A minibinder against an imelysin family protein

The starting design was a 90-residue minibinder that laid its second helix across a mostly helical surface of its target, with its third strand alongside. The target was an imelysin family protein from Gammaproteobacteria, possibly just one domain of it.

Target sequence: PVVSGAGRVVKETEPSLSSLEASLISAQTVWTGVDNKGLRSLLPAEQKPLADKIDAAYATSRKLLSELKPPLVDLLATDAGREQLNAFYDSLNAVHRLHEGELAKALGIQLGFNANDGD

Starting design: SDASLSISLERLDDGTVKVEIEFDNDGEKFTNSFVIDDEDADEFEEFAEKAQELFDKIKEDDGPDDAEALVLAVLIIFKIEKSYLKNLLR

Predicted structure:
Amino acid sequence: PVVSGAGRVVKETEPSLSSLEASLISAQTVWTGVDNKGLRSLLPAEQKPLADKIDAAYATSRKLLSELKPPLVDLLATDAGREQLNAFYDSLNAVHRLHEGELAKALGIQLGFNANDGD
Amino acid sequence: SDASLSISLERLDDGTVKVEIEFDNDGEKFTNSFVIDDEDADEFEEFAEKAQELFDKIKEDDGPDDAEALVLAVLIIFKIEKSYLKNLLR
Repeated sequence: PVVSGAGRVVKETEPSLSSLEASLISAQTVWTGVDNKGLRSLLPAEQKPLADKIDAAYATSRKLLSELKPPLVDLLATDAGREQLNAFYDSLNAVHRLHEGELAKALGIQLGFNANDGD
Repeated sequence: SDASLSISLERLDDGTVKVEIEFDNDGEKFTNSFVIDDEDADEFEEFAEKAQELFDKIKEDDGPDDAEALVLAVLIIFKIEKSYLKNLLR
């Protein structure tokens, strides 16, 4: 719970930033795995360009996240701050689409999603 | 070859919803929690129920399926994280 006596809305924003980072690291760890036992290790050698693309997409998302200055609500007050948040969102979308599309296809995975469930 | 996914939502007193994600793959455990606004809670709950059903169905099928489970877990994480940012940018 947020305690107003301890701070304005900073506590709510700070947990949100740390949660975004933890979630992104969790997804990246599934991708790389402990001892290289993650999804990346399942791609055959001829799919190295795809593996490199996904590595780069995660690196972009991690970099953009590291550049966000808490509290995140302050970023909403400026065009530049909103552009930072939108760039981060777009970078997450890029990683998401690579897993859902190219990676799933390369691994021969049928995920069962359809247009009716897409949103 | 043994994976489990658990997503739970808990409504907090301040009107927000705590999301807890636990994913365990063959002894490697990932746990994470974060908070979303109440207005996104029903959407997340519906998404989480669908994702859990799909995950369980994939686990019941013969074969592959740690890779499918891992891909699905990643998709769930990104859907939730993107939804949080969308709510923040609203």

Along that helix, binder Leu70, Val71 and Val74 covered the area around target Val30 and Leu39. Binder Phe78 sat among target Leu24, Ala27, Tyr58, Leu92, Val95 and His96, and binder Lys82 hydrogen-bonded to target Asn93 and His96. Leucines near the binder's C-terminus met a hydrophobic patch around target Leu85.

Every structure and effect on binding described here is a model's presumably sensible estimate, and none was measured. In each round, mutations were made to the best design so far, the working design, and compared with it.

Round one combined E68K and L85I, and predicted affinity held about level, so neither was kept. Binder Lys68 touched target Ile109 just as the glutamate had. Binder Ile85 stayed against target Phe88 and Tyr89 but lost the leucine's contact with Leu20, and the pose shifted. The design seemed to tolerate a charge reversal and a reshaped hydrophobic side chain together.

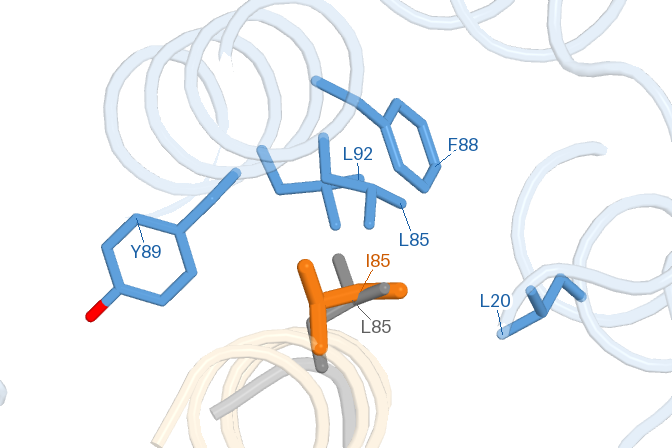
L85I beside target Leu20, Phe88 and Tyr89, with the old side chain gray, the new one orange and target residues blue. Throughout, dashed lines are the polar contacts of just the one model drawn; the description keeps to bonds found in a majority of the models.

With E28K and E68Y in round two, predicted affinity fell. Binder position 28, on the third strand, still touched target Val34, while Tyr68 added target Leu111 to the existing Ile109 contact. However, the pose moved, and binder Glu81 traded target Leu92 for Ser23. The extra aromatic contact brought no net benefit, and either mutation could have caused the loss.

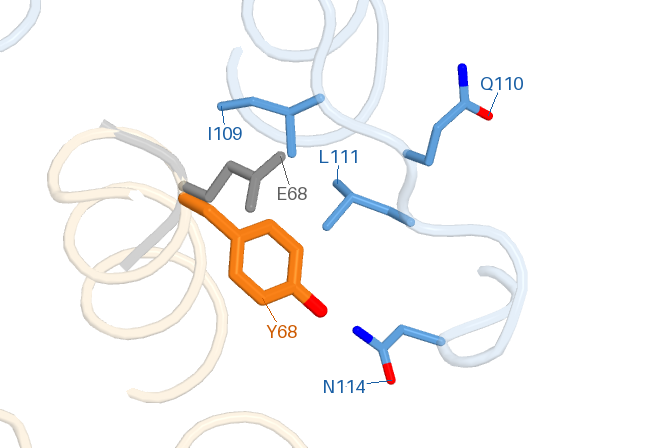
E68Y with target Ile109, Gln110, Leu111 and Asn114.

Round three brought F78Y and K82N. Predicted affinity fell sharply, and the model could no longer place the binder reliably. Tyrosine would put a hydroxyl into the largely hydrophobic pocket around binder Phe78, while the shorter asparagine might not reach target Asn93 and His96 as Lys82 had. Both explanations were plausible, and the pair could not separate them.

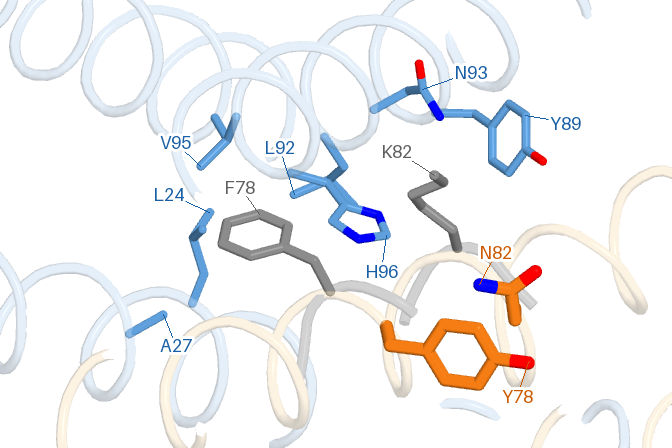
F78Y and K82N among target Leu24, Ala27, Leu92, Asn93 and His96.

E28S and K82Y, in round four, also produced a large fall in predicted affinity and left no trustworthy complex to inspect. Binder Lys82 had run past target Tyr89, Leu92 and His96, where a broad, rigid ring may have fitted poorly. The serine could also have cost binder position 28 its contact with target Val34.

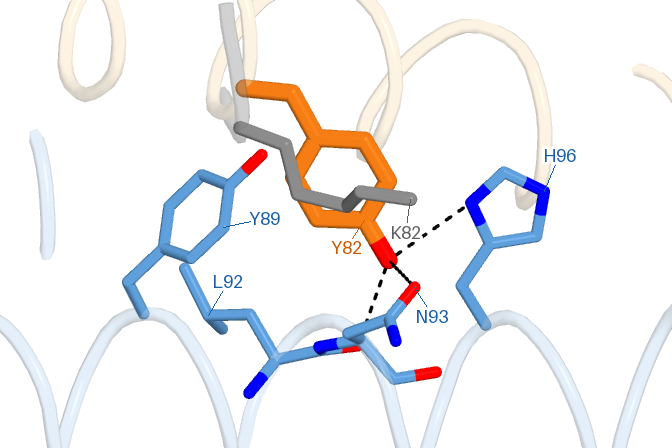
K82Y with target Tyr89, Leu92, Asn93 and His96.

Round five paired D14R with I77Q, and predicted affinity dropped. Binder loop position 14 had no consistent target contact before or after. On the second helix, Ile77 had rested against target Ser23 and Ala27, whereas Gln77 hydrogen-bonded to the Ser23 backbone. That bond may have been poor compensation for lost nonpolar contact, although an indirect effect of the arginine remained possible.

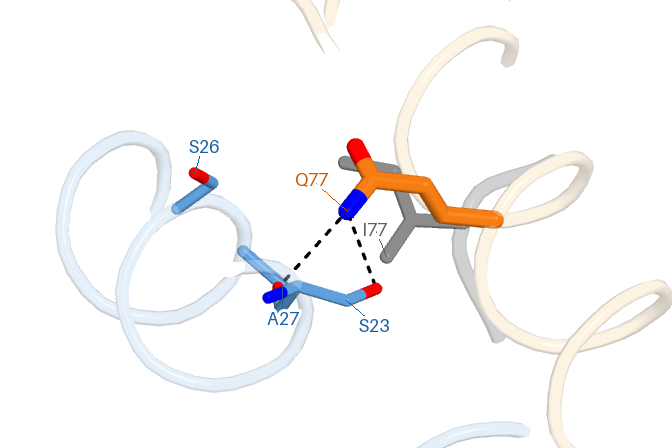
I77Q next to target Ser23, Ser26 and Ala27.

F34S was tried alone in round six and left predicted affinity essentially unchanged. Binder Phe34, on the third strand, had leaned on target Ser19, and the serine made no lasting contact. The pose shifted, with binder Glu81 again moving from target Leu92 to Ser23. The ring apparently contributed little to this design, but with no gain the mutation was set aside.

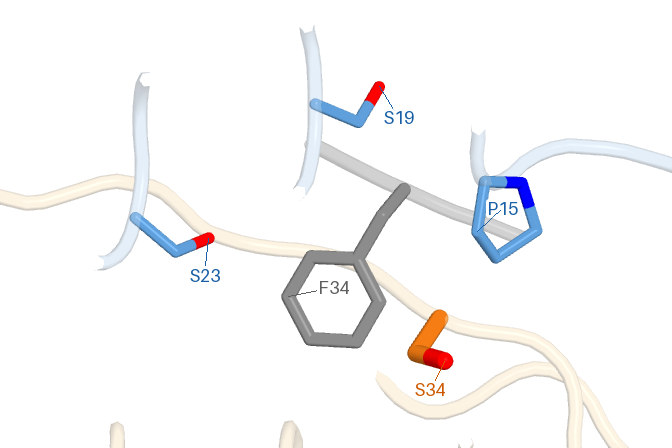
F34S near target Pro15, Ser19 and Ser23.

In round seven, E43R and L75F sent predicted affinity steeply down. No dependable binding arrangement emerged. Binder Glu43, in the first helix, had made no regular target contact, while Leu75 had lain directly against target His99 and Glu100. Crowding by the larger phenylalanine was a reasonable suspicion, though the charge reversal was never tested separately.

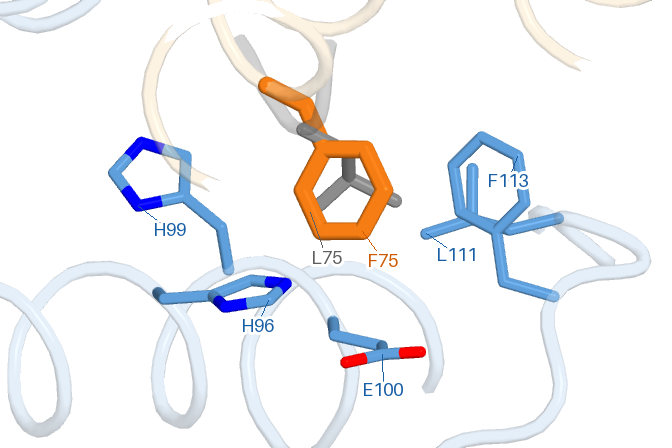
L75F with target His96, His99, Glu100, Leu111 and Phe113.

Round eight joined K82Y to L89T, and predicted affinity fell a long way, with the binder's placement uncertain. Binder Leu89 had touched target Leu85 and Asn86 and made a backbone hydrogen bond to Arg82. Threonine offers less hydrophobic surface and is less comfortable in a helix. Still, tyrosine at binder position 82 had now accompanied large losses with two different partners, making it the stronger suspect.

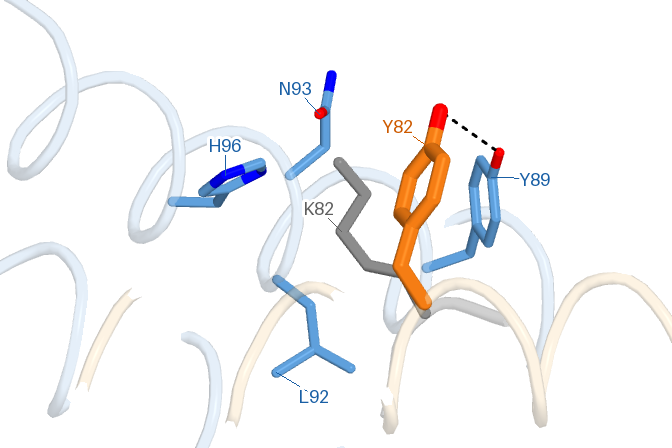
K82Y shown against target Tyr89, Leu92, Asn93 and His96.

Round nine made the single mutation A67H, and predicted affinity rose. Binder Ala67, on the second helix, had only grazed target Leu39, Leu42 and Ile109. Histidine made firm contact with Leu42, probably because its ring spanned a gap that a methyl group could not. Binder Asn32 also gained a hydrogen bond to target Ser19. This became the working design.

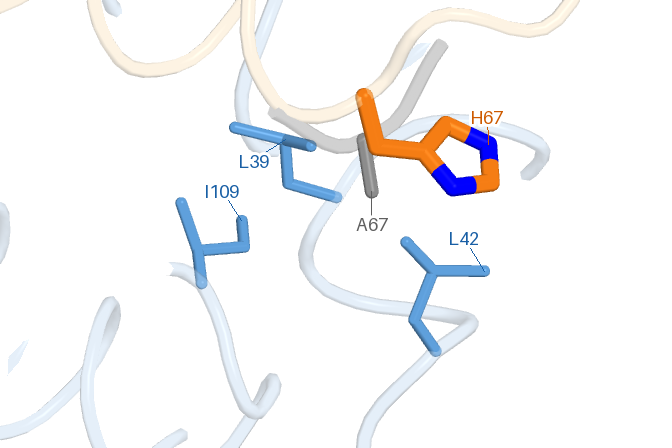
A67H beside target Leu39, Leu42 and Ile109.

F47G and L88M followed in round ten. Predicted affinity plunged, and the model found no convincing way to dock the binder. Binder Phe47 had touched target Phe113 from the first helix, and glycine would remove that ring and could loosen the helix itself. Binder Leu88 had nestled among target Leu72, Leu76 and Leu85. Methionine seemed the milder change chemically, but its share of the loss was unknown.

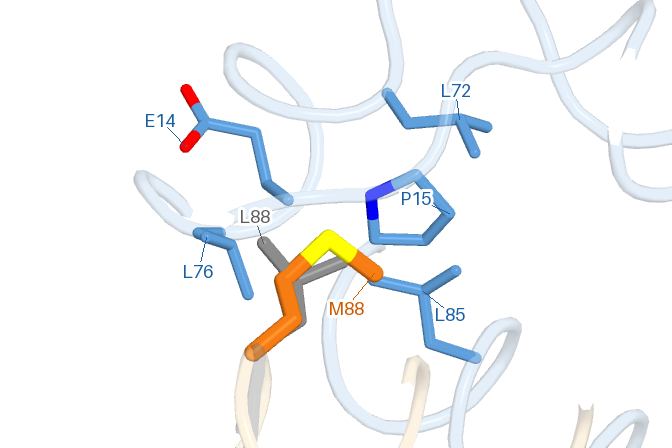
L88M near target Leu72, Leu76 and Leu85.

Round eleven introduced N32D and V71L, and predicted affinity climbed. Binder Val71 had contacted target Leu39 and Ile109, and the longer leucine kept both while reaching His99 and Ala104. On the third strand, binder Asp32 still touched target Ser19 but lacked the asparagine's hydrogen bond. Better filling of the hydrophobic recess at position 71 looked the likelier cause, though it was not isolated. Both mutations joined His67 in the working design.

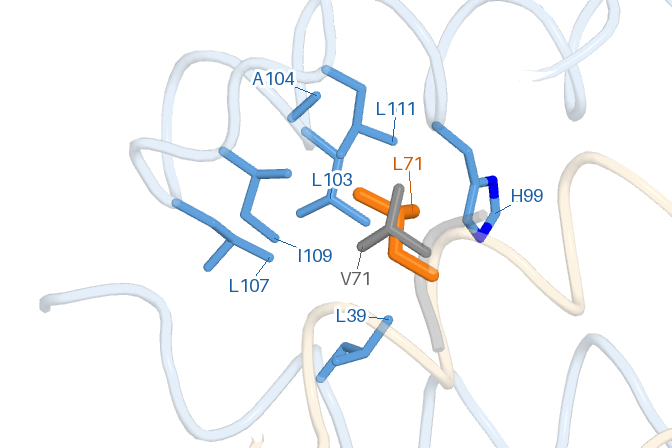
V71L among target Leu39, His99, Leu103, Ala104 and Ile109.

With F78Y and K82R in round twelve, predicted affinity fell heavily, and the modelled complex was too uncertain to interpret. Arginine preserved the positive charge of binder Lys82, but its broad tip may have suited the space by target Asn93 and His96 poorly. The return of tyrosine at binder position 78 in another large loss suggested that the pocket by target Leu24 and Val95 disfavored a hydroxyl, although position 82 had changed both times.

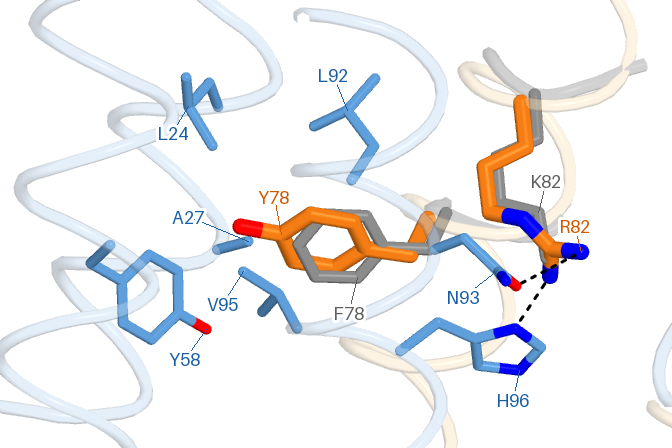
F78Y and K82R with target Leu24, Tyr58, Asn93, Val95 and His96.

Round thirteen tested L72A and L89M, and the fall in predicted affinity was large. Binder Leu72 had touched target Leu111, whereas the alanine touched Phe113. Binder Met89 kept the backbone hydrogen bond to target Arg82 and the contact with Leu85, exchanging Asn86 for Leu76 and Tyr89. Binder Phe30 also lost target Ala22. Removing hydrophobic bulk at position 72 may have mattered, but these contacts did not clearly explain so large a loss.

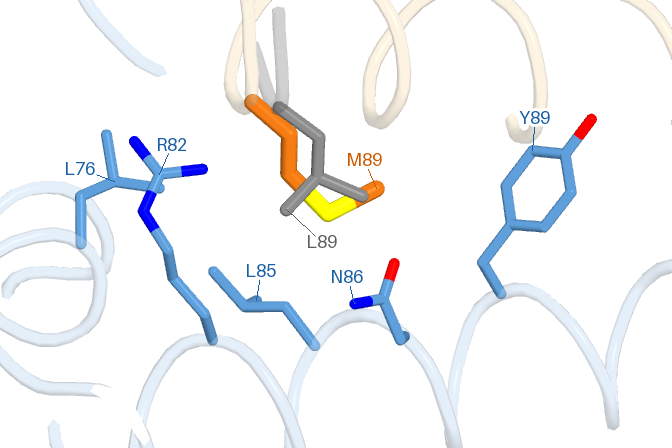
L89M beside target Leu76, Arg82, Leu85, Asn86 and Tyr89.

Round fourteen combined I76Y and Y84H. Predicted affinity dropped sharply, with no reliable pose. In the working design, neither binder residue had been in sustained contact with the target, so lost contacts offered no explanation. Both belonged to the second helix, and changing them might have disturbed how it sat against the rest of the binder.

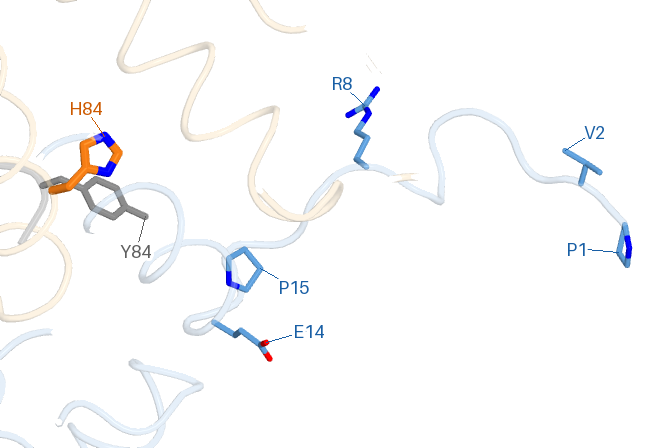
Y84H near target Pro1, Val2, Arg8, Glu14 and Pro15.

T16N and L75I came in round fifteen, and predicted affinity rose. Binder position 16, on the second strand, had no stable target contact in either form. Binder Ile75 retained target His99 and Glu100 and added Leu111. Nearby, binder Leu71 gained target Leu103, Ile76 gained Phe113, and Lys79 gained His96. Isoleucine's different branching may have let this stretch of helix settle more snugly, though a contribution from Asn16 could not be excluded. The working design took both mutations.

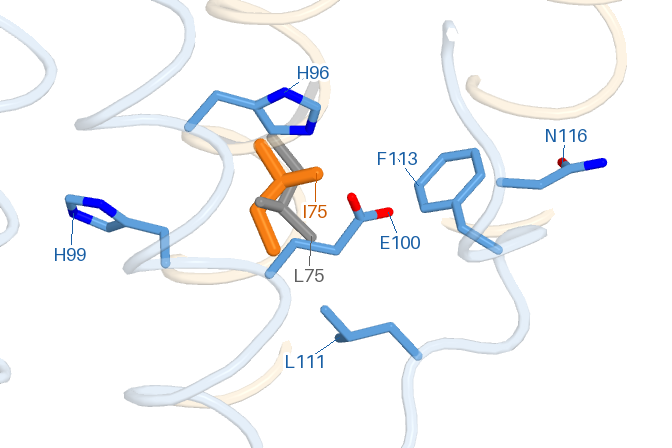
L75I with target His96, His99, Glu100, Leu111 and Phe113.

In round sixteen, V74L and I75Q lowered predicted affinity. Binder Leu74 met the same target residues as the valine, Ala27, Val30 and His99. Binder Gln75 kept only target Glu100, losing His99 and Leu111. Binder Leu70 picked up target Leu39, but Ile76 and Lys79 both lost Phe113. Together with the phenylalanine and isoleucine variants, this suggested that position 75 preferred a medium-sized aliphatic side chain, although every change there had come with another mutation.

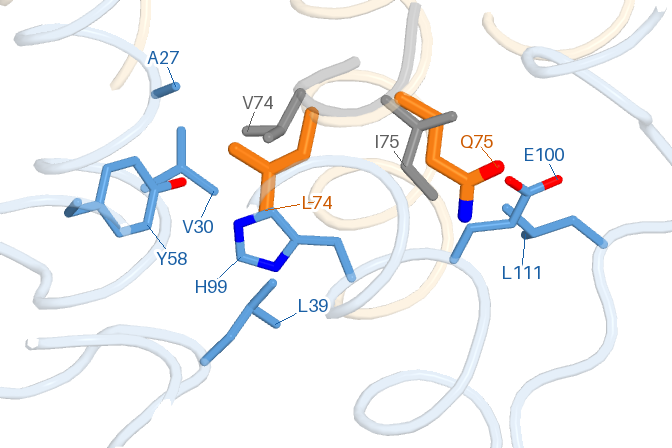
V74L and I75Q among target Ala27, Val30, His99, Glu100 and Leu111.

Round seventeen tried K82L alone. Predicted affinity stayed about the same, and the working design kept its lysine. Binder Leu82 preserved contact with target Tyr89, Leu92, Asn93 and His96 while giving up the hydrogen bonds to Asn93 and His96 and a salt bridge to Asp117. Binder Leu89 also lost its close contact with target Arg82. Those polar bonds therefore appeared dispensable when a suitable nonpolar group filled the space. If asparagine, tyrosine or arginine had contributed to the earlier losses, poor fit was a better explanation than broken bonds alone.

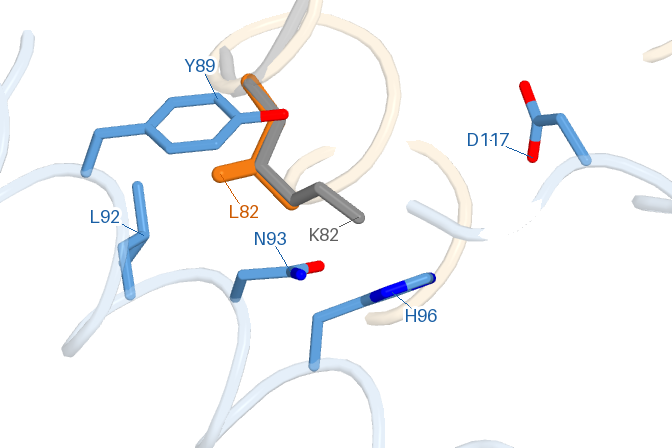
K82L with target Tyr89, Leu92, Asn93, His96 and Asp117.

In round eighteen, E81M brought a steep fall in predicted affinity. Binder Glu81 had touched target Leu20 and Ser23, and methionine added Leu24 and Leu92. But the pose shifted. Although binder Glu28, Asp32 and Ile77 gained contacts, binder Phe30 lost target Ala22, Leu72 lost Leu111, and Ile76 lost Phe113. The methionine may have improved its local fit at the expense of the wider interface.

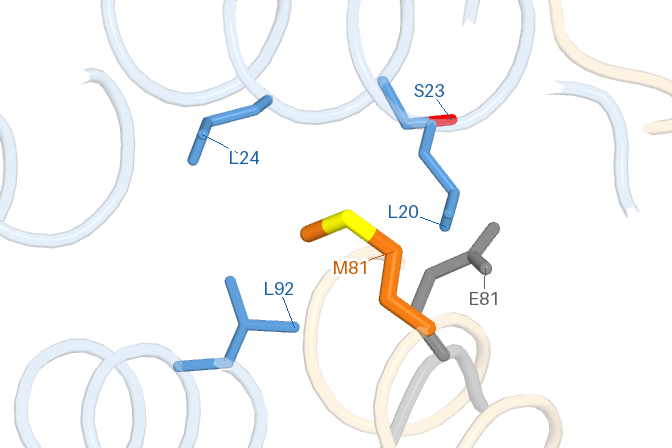
E81M beside target Leu20, Ser23, Leu24 and Leu92.

The best design overall was the one from round fifteen, carrying T16N, N32D, A67H, V71L and L75I. Its predicted affinity was far above that of the starting design, and its interface was modelled with confidence.

Final design: SDASLSISLERLDDGNVKVEIEFDNDGEKFTDSFVIDDEDADEFEEFAEKAQELFDKIKEDDGPDDHEALLLAVIIIFKIEKSYLKNLLR

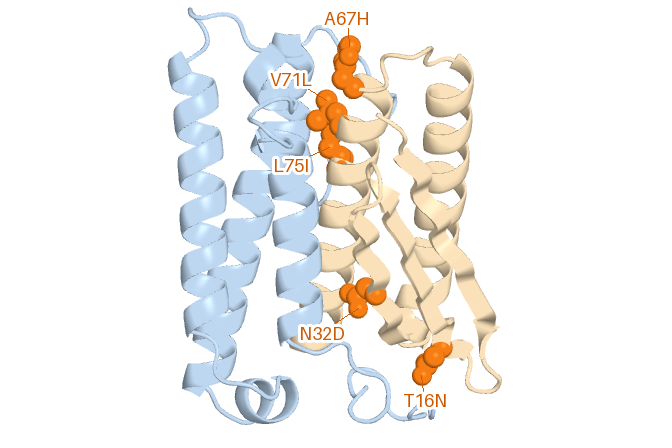
The final complex, with the target pale blue, the binder pale orange and the side chains that differ from the start as orange spheres.

For this target, the predictions favored an interface carried by the binder's second helix and fitted closely near its start. Histidine at binder position 67, reaching target Leu42, was the only gain traced to a single mutation. Leucine at 71, filling the recess by target Leu39, Ala104 and Ile109, and isoleucine at 75, against target His99 and Leu111, each arrived in a favorable pair.

Farther along the binder, the predictions favored keeping phenylalanine at 78 in its hydrophobic pocket, glutamate at 81, and lysine or leucine at 82. The best design also retained hydrophobic side chains at 47 and 72, near target Phe113, and leucines at 85, 88 and 89. Binder position 34 appeared forgiving.

The clearest mutation to avoid was methionine at binder position 81. With the caution due to paired mutations, the predictions also disfavored tyrosine at 78 or 82, phenylalanine at 75, glutamine at 75 or 77, and stripping the side chains at 47 or 72. Added contacts tended to raise predicted affinity only when the rest of the binder stayed seated.